Designing a helical minibinder for isopentenyl-diphosphate delta-isomerase

How can a pair of helices grip a surface crowded with charges and polar groups? This site on isopentenyl-diphosphate delta-isomerase, an enzyme of isoprenoid biosynthesis, combines acidic loops with strands bearing basic and aromatic side chains. A binder must compensate for the water it displaces from them.

Target sequence: MIMSSQQEKKDYDEEQLRLMEEVCIVVDENDVPLRYGTKKECHLMENINKGLLHRAFSMFIFDEQNRLLLQQRAEEKITFPSLWTNTCCSHPLDVAGERGNTLPEAVEGVKNAAQRKLFHELGIQAKYIPKDKFQFLTRIHYLAPSTGAWGEHEIDYILFFKGKVELDINPNEVQAYKYVTMEELKEMFSDPQYGFTPWFKLICEHFMFKWWQDVDHASKFQDTLIHRC

Starting minibinder, 76 residues: MSLESIIRQIENVIGLMRSHIKWFIRKLESFARDGDYTMEDLRKVIRRFIRLMRFDIREMRRRIRAAIREIRRLRQ

The two are predicted to dock like this:
């Protein structure tokens, strides 16, 4: 058993361990699908250091007053536990409807995955987050270690949605949530009591505060690039 | 942080507490309905709920302290 090495064994949450068996889309640096890989395989630093890269998405939900919905990741999560981040971060599965070989197919795939994970993590029903209102903005490529043997190495699709949603959080995935203005988020970044995921810090540093200035016309920021971070 | 922002964050913590209680009630109802659970399953849910409530109380305390600090600053 991979997690039973003599020096690295931990008592991880059973549900989170089962999620580690999900199949991700392994891609090359140009976002071309190569094969499937388990979530566990894709998040072990041993494999990441050898170049293993998978497709992912980051969803940003804004309310009608342009406040961003943040989540705090549950303490049970194996990667980046207890850190604050954007609304929802996950990956498409290597299955029909979520896999894609061209950019348009992959965008449709990550939108499907985002609806599925918004329900799983935050209890948001798909009828309140119609996919035709999701705005794909761009892709970023980043690598970030977590704790222990874990990390992230992703081609991350950035999605925006603006609208009123009702939350019913899943405490196995999400510990807390918060709606913030741009100023409030900047204050949180300056406050040492808050820890943030590295991708959220990176997205904010390079892109988010510009995009936030004009959420209603976010389509003007869209590109087909992969921004190497 | 402005007092208005702190009050909104207190309201967020109240909503979060409600969400945690709702989850816990649904888990208890599920156990009662299905009857297919162990005592360890029940203990795990109870322990998780207690941890969630402790987290919520800590967050509320932080926001109340921030509000007191801002009120004192405004009185100067």
């Amino acid at each position: 058993m991979i997690m039973s090495s003599q020096q690295e064994k931990k008592d991880y949450d059973e549900e989170q361990l089962r999620l580690m068996e999900e199949v991700c889309i392994v891609v090359d640096e140009n976002d071309v699908p190569l094969r499937y890989g388990t979530k566990k395989e894709c998040h072990l630093m041993e494999n990441i250091n050898k170049g293993l890269l998978h497709r992912a998405f980051s969803m940003f939900i804004f309310d009608e007053q342009n406040r961003l919905l943040l989540q705090q990741r549950a303490e049970e999560k194996i990667t980046f536990p207890s850190l604050w981040t954007n609304t929802c971060c996950s990956h498409p599965l290597d299955v029909a409807g979520e896999r894609g070989n061209t950019l348009p197919e992959a965008v449709e795939g990550v939108k499907n995955a985002a609806q599925r994970k918004l329900f799983h993590e935050l209890g948001i029903q798909a009828k309140y987050i119609p996919k035709d209102k999701f705005q794909f903005l761009t892709r970023i490529h980043y690598l970030a270690p977590s704790t222990g043997a874990w990390g992230e190495h992703e081609i991350d699709y950035i999605l925006f949605f603006k609208g009123k949603v009702e939350l019913d959080i899943n405490p196995n995935e999400v510990q807390a949530y918060k709606y913030v203005t741009m100023e409030e988020l900047k204050e949180m970044f300056s406050d040492p009591q808050y820890g943030f995921t590295p991708w959220f810090k990176l997205i904010c540093e390079h892109f988010m505060f510009k995009w936030w200035q004009d959420v209603d016309h976010a389509s003007k920021f869209q590109d087909t690039l992969i921004h190497r971070c | 942080m402005s007092l208005e922002s702190i009050i909104r964050q207190i309201e967020n913590v109240i909503g979060l507490m409600r969400s945690h209680i709702k989850w816990f009630i649904r888990k208890l109802e599920s156990f009662a309905r299905d009857g297919d659970y162990t005592m360890e399953d029940l203990r795990k849910v109870i322990r998780r709920f207690i941890r969630l409530m402790r987290f919520d109380i800590r967050e509320m305390r932080r926001r109340i302290r921030a509000a007191i600090r801002e009120i004192r600053r405004l009185r100067q």

All structures and binding effects here are computed rather than measured, so they may be mistaken. Each design is compared with the parent, the best design so far. Residues belong to the binder unless marked as the target's.

1. Problem: Arg48, on helix 2, forms salt bridges with target Glu75 and Glu76 and hydrogen-bonds to the backbone of target Pro171. What does p.Arg48Ser do? Solution: The prediction is about level, and the parent stays. Ser48 only grazes target Glu76, while Arg51 gains a hydrogen bond to target Gln175 that may offset the loss.

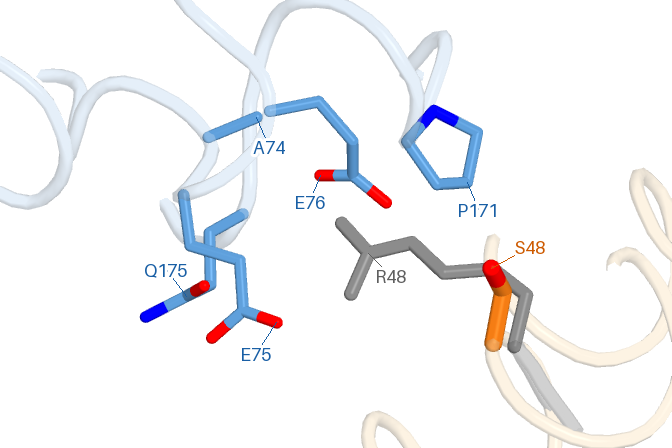
Close-up of p.Arg48Ser, with the old side chain gray, the new one orange, and target residues including Glu75, Glu76 and Pro171 blue. In every panel, a dashed line is a polar contact in that particular model; the text goes by what most predictions agree on, which may be fewer bonds.

2. Problem: Leu16, on helix 1, rests against target Ala176 and Tyr177. How does p.Leu16Arg fare? Solution: It is predicted to weaken binding and is dropped. No reliable pose emerges; a long, charged side chain probably fits poorly against this strand.

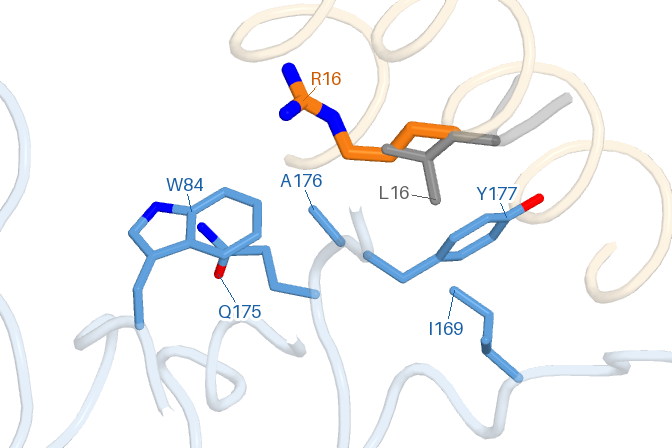
Mutation p.Leu16Arg beside target Ala176 and Tyr177.

3. Problem: Arg8, on helix 1, lies against target Arg67 despite their like charges and forms a salt bridge with target Glu184. What follows from p.Arg8Lys? Solution: The design comes out behind in the prediction and is set aside. Its placement is uncertain, but positive charge alone seems insufficient here. Lysine lacks the flat guanidinium group that can stack on another arginine.

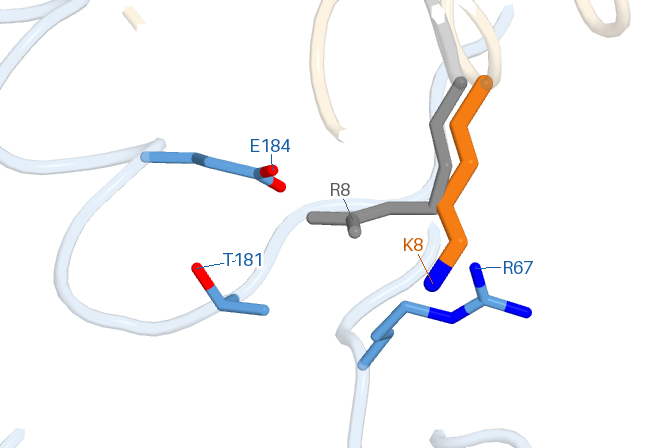
Mutation p.Arg8Lys with target Arg67 and Glu184.

4. Problem: Arg63, on helix 2, hydrogen-bonds to target Tyr194 and sits near target Lys178. What is the effect of p.Arg63Val? Solution: The design is superior by the score and becomes the parent. Val63 makes no lasting target contact, but Glu59 gains a salt bridge with target Lys178. Relief of repulsion near that lysine plausibly outweighs the lost hydrogen bonding.

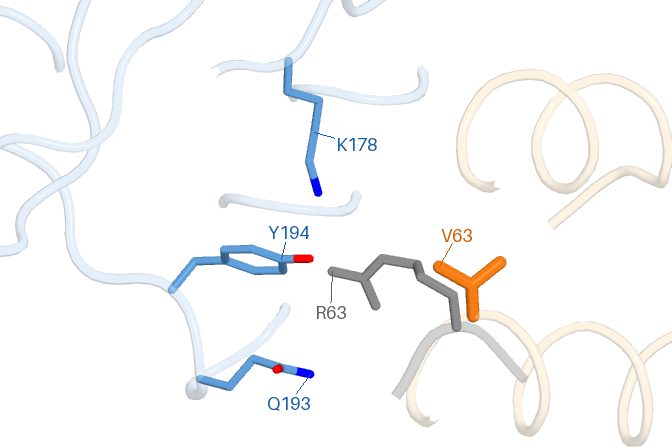
Mutation p.Arg63Val with target Lys178 and Tyr194.

5. Problem: Asn12, on helix 1, touches target Lys178 and hydrogen-bonds to the backbone of target Tyr179. How does p.Asn12Asp compare? Solution: Predicted binding hardly changes, so the parent stands. Asp12 merely brushes target Arg67, Tyr177 and Tyr179. Attraction to the basic neighbourhood may balance the looser contact.

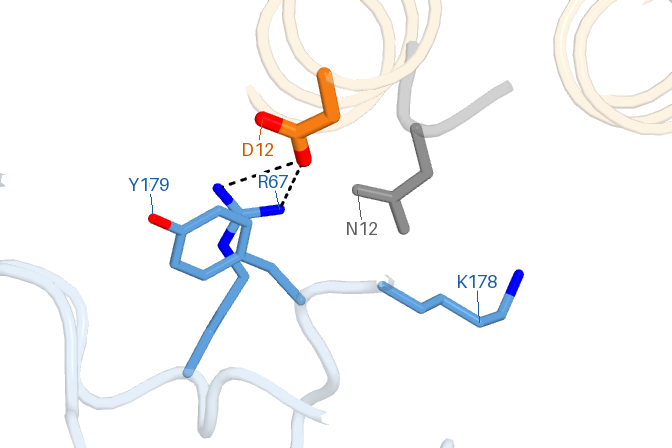
Mutation p.Asn12Asp with target Arg67, Lys178 and Tyr179.

6. Problem: Asn12 retains those contacts, and Phe55, on helix 2, leans on target Gln72 and Ala176. What does p.Asn12Asp + p.Phe55Lys do? Solution: The pair comes out ahead in the prediction, and both mutations carry forward. Asp12 meets target Tyr177 and bonds to the backbone of target Tyr179, while Lys55 skims target Gln175. Ser19 gains a hydrogen bond to the backbone of target Ile169. Since p.Asn12Asp alone is neutral, the gain seems to need Lys55, alone or with Asp12, perhaps because it suits the polar surroundings.

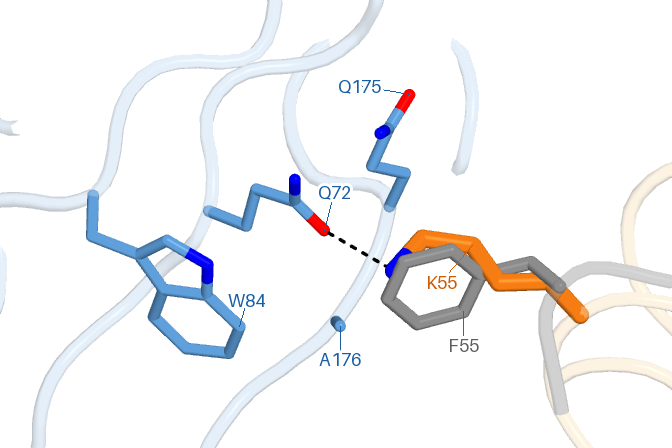
Mutation p.Phe55Lys with target Gln72, Gln175 and Ala176.

7. Problem: On helix 1, Ser5 hydrogen-bonds to target Glu184 and Arg26 forms a salt bridge with target Asp168. How does p.Ser5Lys + p.Arg26Tyr fare? Solution: It is far inferior by the score, and neither mutation is kept. The model finds no dependable pose. Tyrosine cannot replace the salt bridge, and lysine may not fit where serine does, but either change could be responsible.

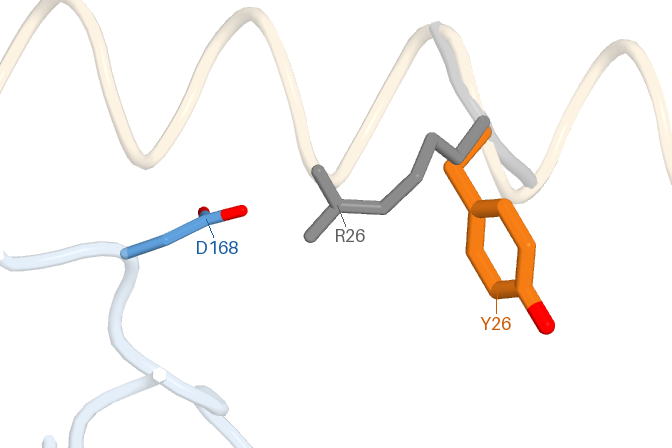
Mutation p.Arg26Tyr near target Asp168, with the variant laid onto the parent's pose.

8. Problem: In this parent, Arg48 forms salt bridges with target Asp13 and Glu76. What happens with p.Arg48Lys? Solution: The mutation is predicted to strengthen binding and is kept. Lys48 pairs with target Glu76, rests on target Pro171 and hydrogen-bonds to that proline's backbone. His20 also gains a bond to the backbone of target Gln175. Serine's earlier tolerance suggests that the benefit lies in lysine's fit to the loops more than in charge alone.

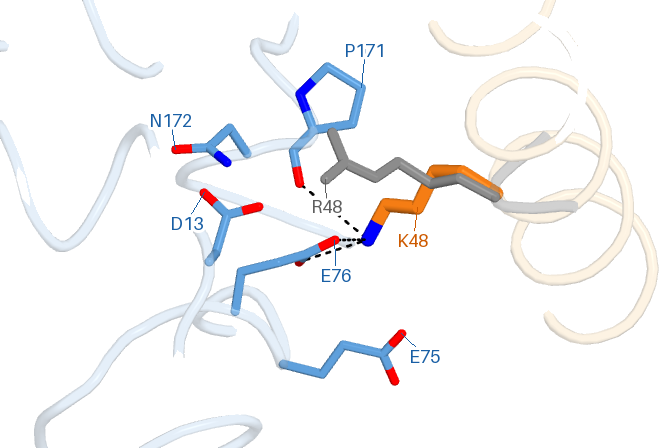
Mutation p.Arg48Lys with target Asp13, Glu76 and Pro171.

9. Problem: Ser19, on helix 1, hydrogen-bonds to the backbone of target Ile169. What does p.Ser19Glu do? Solution: The design falls behind in the prediction and is discarded. Glu19 keeps the bond but brings negative charge close to target Asp168. That repulsion likely costs more than a new salt bridge from Lys22 to the same aspartate returns.

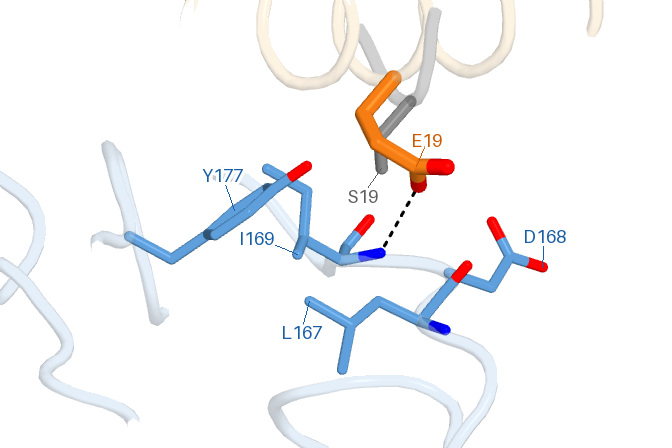
Mutation p.Ser19Glu beside target Asp168 and Ile169.

10. Problem: Lys55 now forms a salt bridge with target Glu75 and a hydrogen bond with target Gln175. How does p.Lys55Arg compare? Solution: The two are about equal by the score, and lysine stays. Arg55 preserves the salt bridge and lies against target Gln175, so either cation appears to serve.

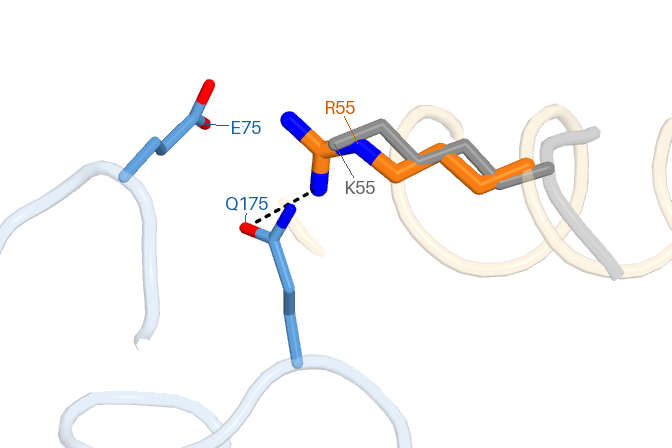
Mutation p.Lys55Arg with target Glu75 and Gln175.

11. Problem: Leu16 contacts target Ala176 and Tyr177, with a backbone hydrogen bond to the latter. What follows from p.Leu16Thr? Solution: Binding is predicted to strengthen, making this the parent. Thr16 keeps only the contact with target Ala176, but Asp12 settles against target Tyr177 and Lys178, and Ser19 against target Asp168. A smaller side chain may let the helix sit closer, which also fits arginine's poor showing here.

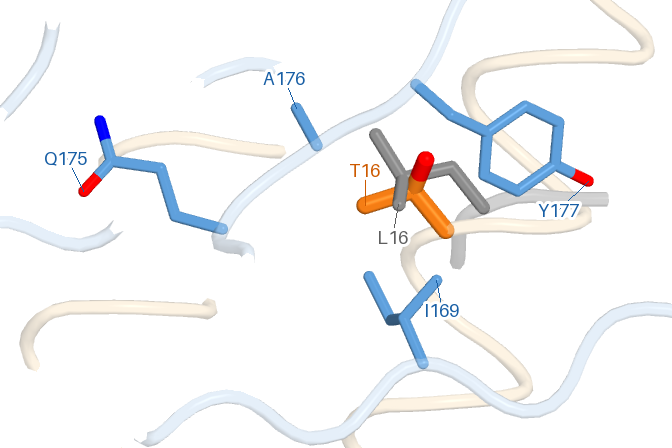
Mutation p.Leu16Thr beside target Ala176 and Tyr177.

12. Problem: Arg8 engages target Arg67 and Glu184, while Trp23, further along helix 1, covers target Pro171. What is the effect of p.Arg8Asp + p.Trp23Leu? Solution: The design comes out far behind in the prediction and is dropped. With no trustworthy pose, contacts cannot show whether the charge reversal, the lost aromatic ring or their combination is responsible.

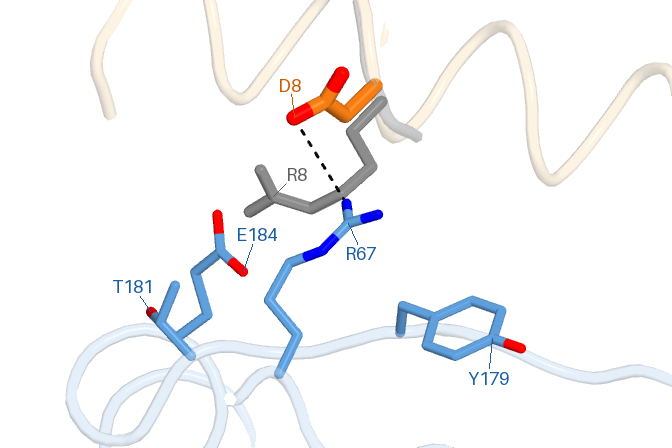
Mutation p.Arg8Asp with target Arg67 and Glu184.

13. Problem: Val63 has no persistent contact with the target. What does p.Val63Leu do? Solution: Leucine is superior by the score and carries forward. It too lacks a steady partner; elsewhere, Gln9 gains a hydrogen bond to target Lys178 and His20 loses contact with target Ile169. The contacts offer no clear explanation, though leucine's greater preference for helices may help.

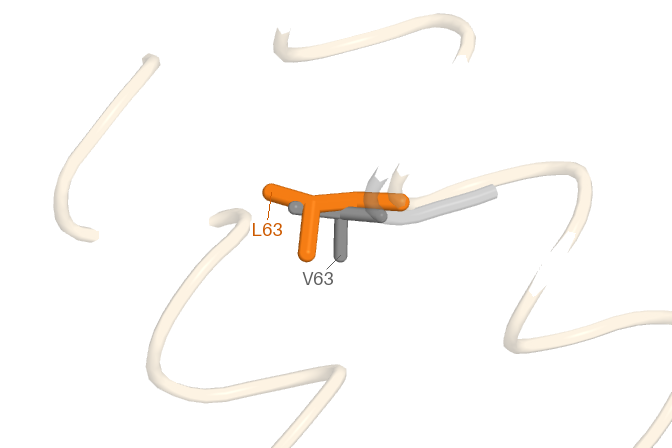
Mutation p.Val63Leu, with no target residue near enough to draw.

14. Problem: Arg8 still lies against target Arg67 and pairs with target Glu184. How does p.Arg8Asp fare alone? Solution: Predicted binding is essentially unchanged, and the parent remains. Asp8 forms a salt bridge with target Arg67, apparently trading one partner for another in a way lysine cannot. This points to p.Trp23Leu, alone or in combination, as the likely trouble in design 12, although the parents differ at position 63.

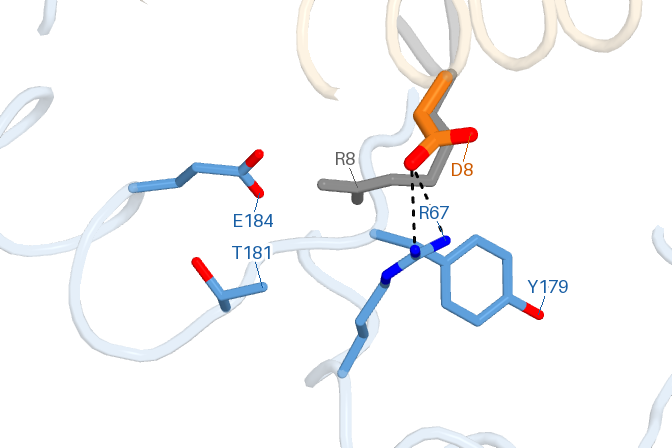
Mutation p.Arg8Asp among target Arg67, Tyr179, Thr181 and Glu184.

15. Problem: Asp12 sits against target Tyr177 and Lys178 and hydrogen-bonds to the backbone of target Tyr179. What happens with p.Asp12Trp? Solution: It is predicted to weaken binding greatly, so aspartate stays. Trp12 touches the same residues but lacks the hydrogen bond, and Thr16 loses contact with target Ala176. The bulky ring probably props the helix away from the strand.

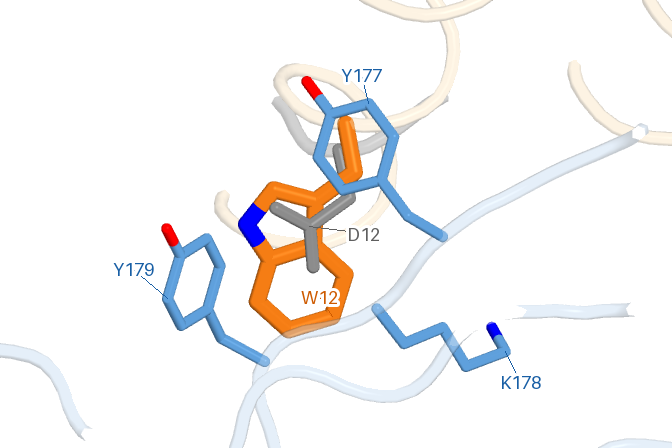
Mutation p.Asp12Trp with target Tyr177, Lys178 and Tyr179.

16. Problem: Arg62, on helix 2, hydrogen-bonds to target Tyr194 near the like charge of target Lys178. How does p.Arg62Phe compare? Solution: It comes out roughly even in the prediction and is not adopted. Phe62 scarcely reaches target Gln193. Losing the repulsion and losing the hydrogen bond may cancel.

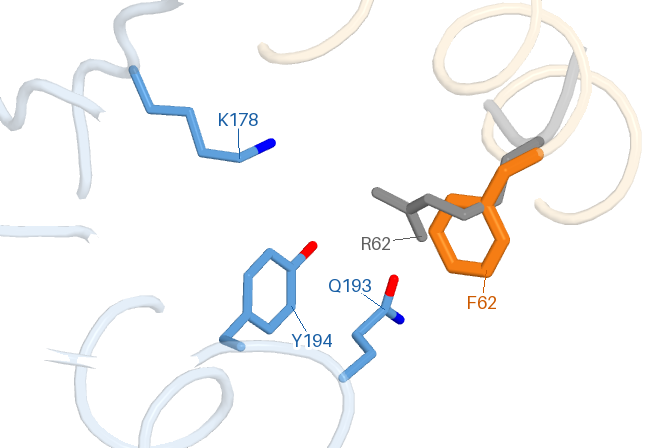
Mutation p.Arg62Phe with target Lys178, Gln193 and Tyr194.

Design 13 is the best overall, far superior to the start by the score and with a confidently predicted interface. Relative to the start, it carries p.Asn12Asp + p.Leu16Thr + p.Arg48Lys + p.Phe55Lys + p.Arg63Leu.

Final sequence: MSLESIIRQIEDVIGTMRSHIKWFIRKLESFARDGDYTMEDLRKVIRKFIRLMRKDIREMRRLIRAAIREIRRLRQ

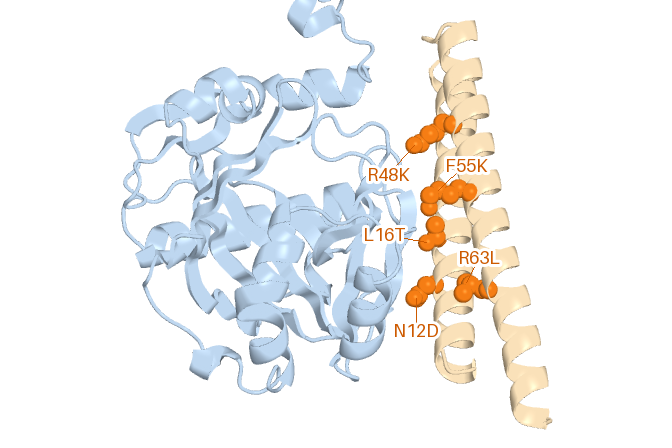
The final complex, with the target pale blue, the binder pale orange and side chains that differ from the start as orange spheres.

Along helix 1, the predictions favor compact polar side chains: Asp12 bonding to the backbone of target Tyr179, Thr16 against target Ala176, and Ser19 bonding to the backbone of target Ile169. Position 8 accepts arginine or aspartate, each with an oppositely charged partner. Trp23 on target Pro171, Ser5 at target Glu184 and Arg26 at target Asp168 appear worth keeping, although that evidence comes from paired mutations.

On helix 2, they favor positive charge toward target Glu75 and Glu76, with lysine at 48 beside the unvaried Arg51, and lysine or arginine at 55. Position 63 does best with uncharged, helix-friendly leucine, while position 62 tolerates phenylalanine. The predictions argue against bulk at 12, arginine at 16 or 63, lysine at 8, and glutamate at 19 beside target Asp168.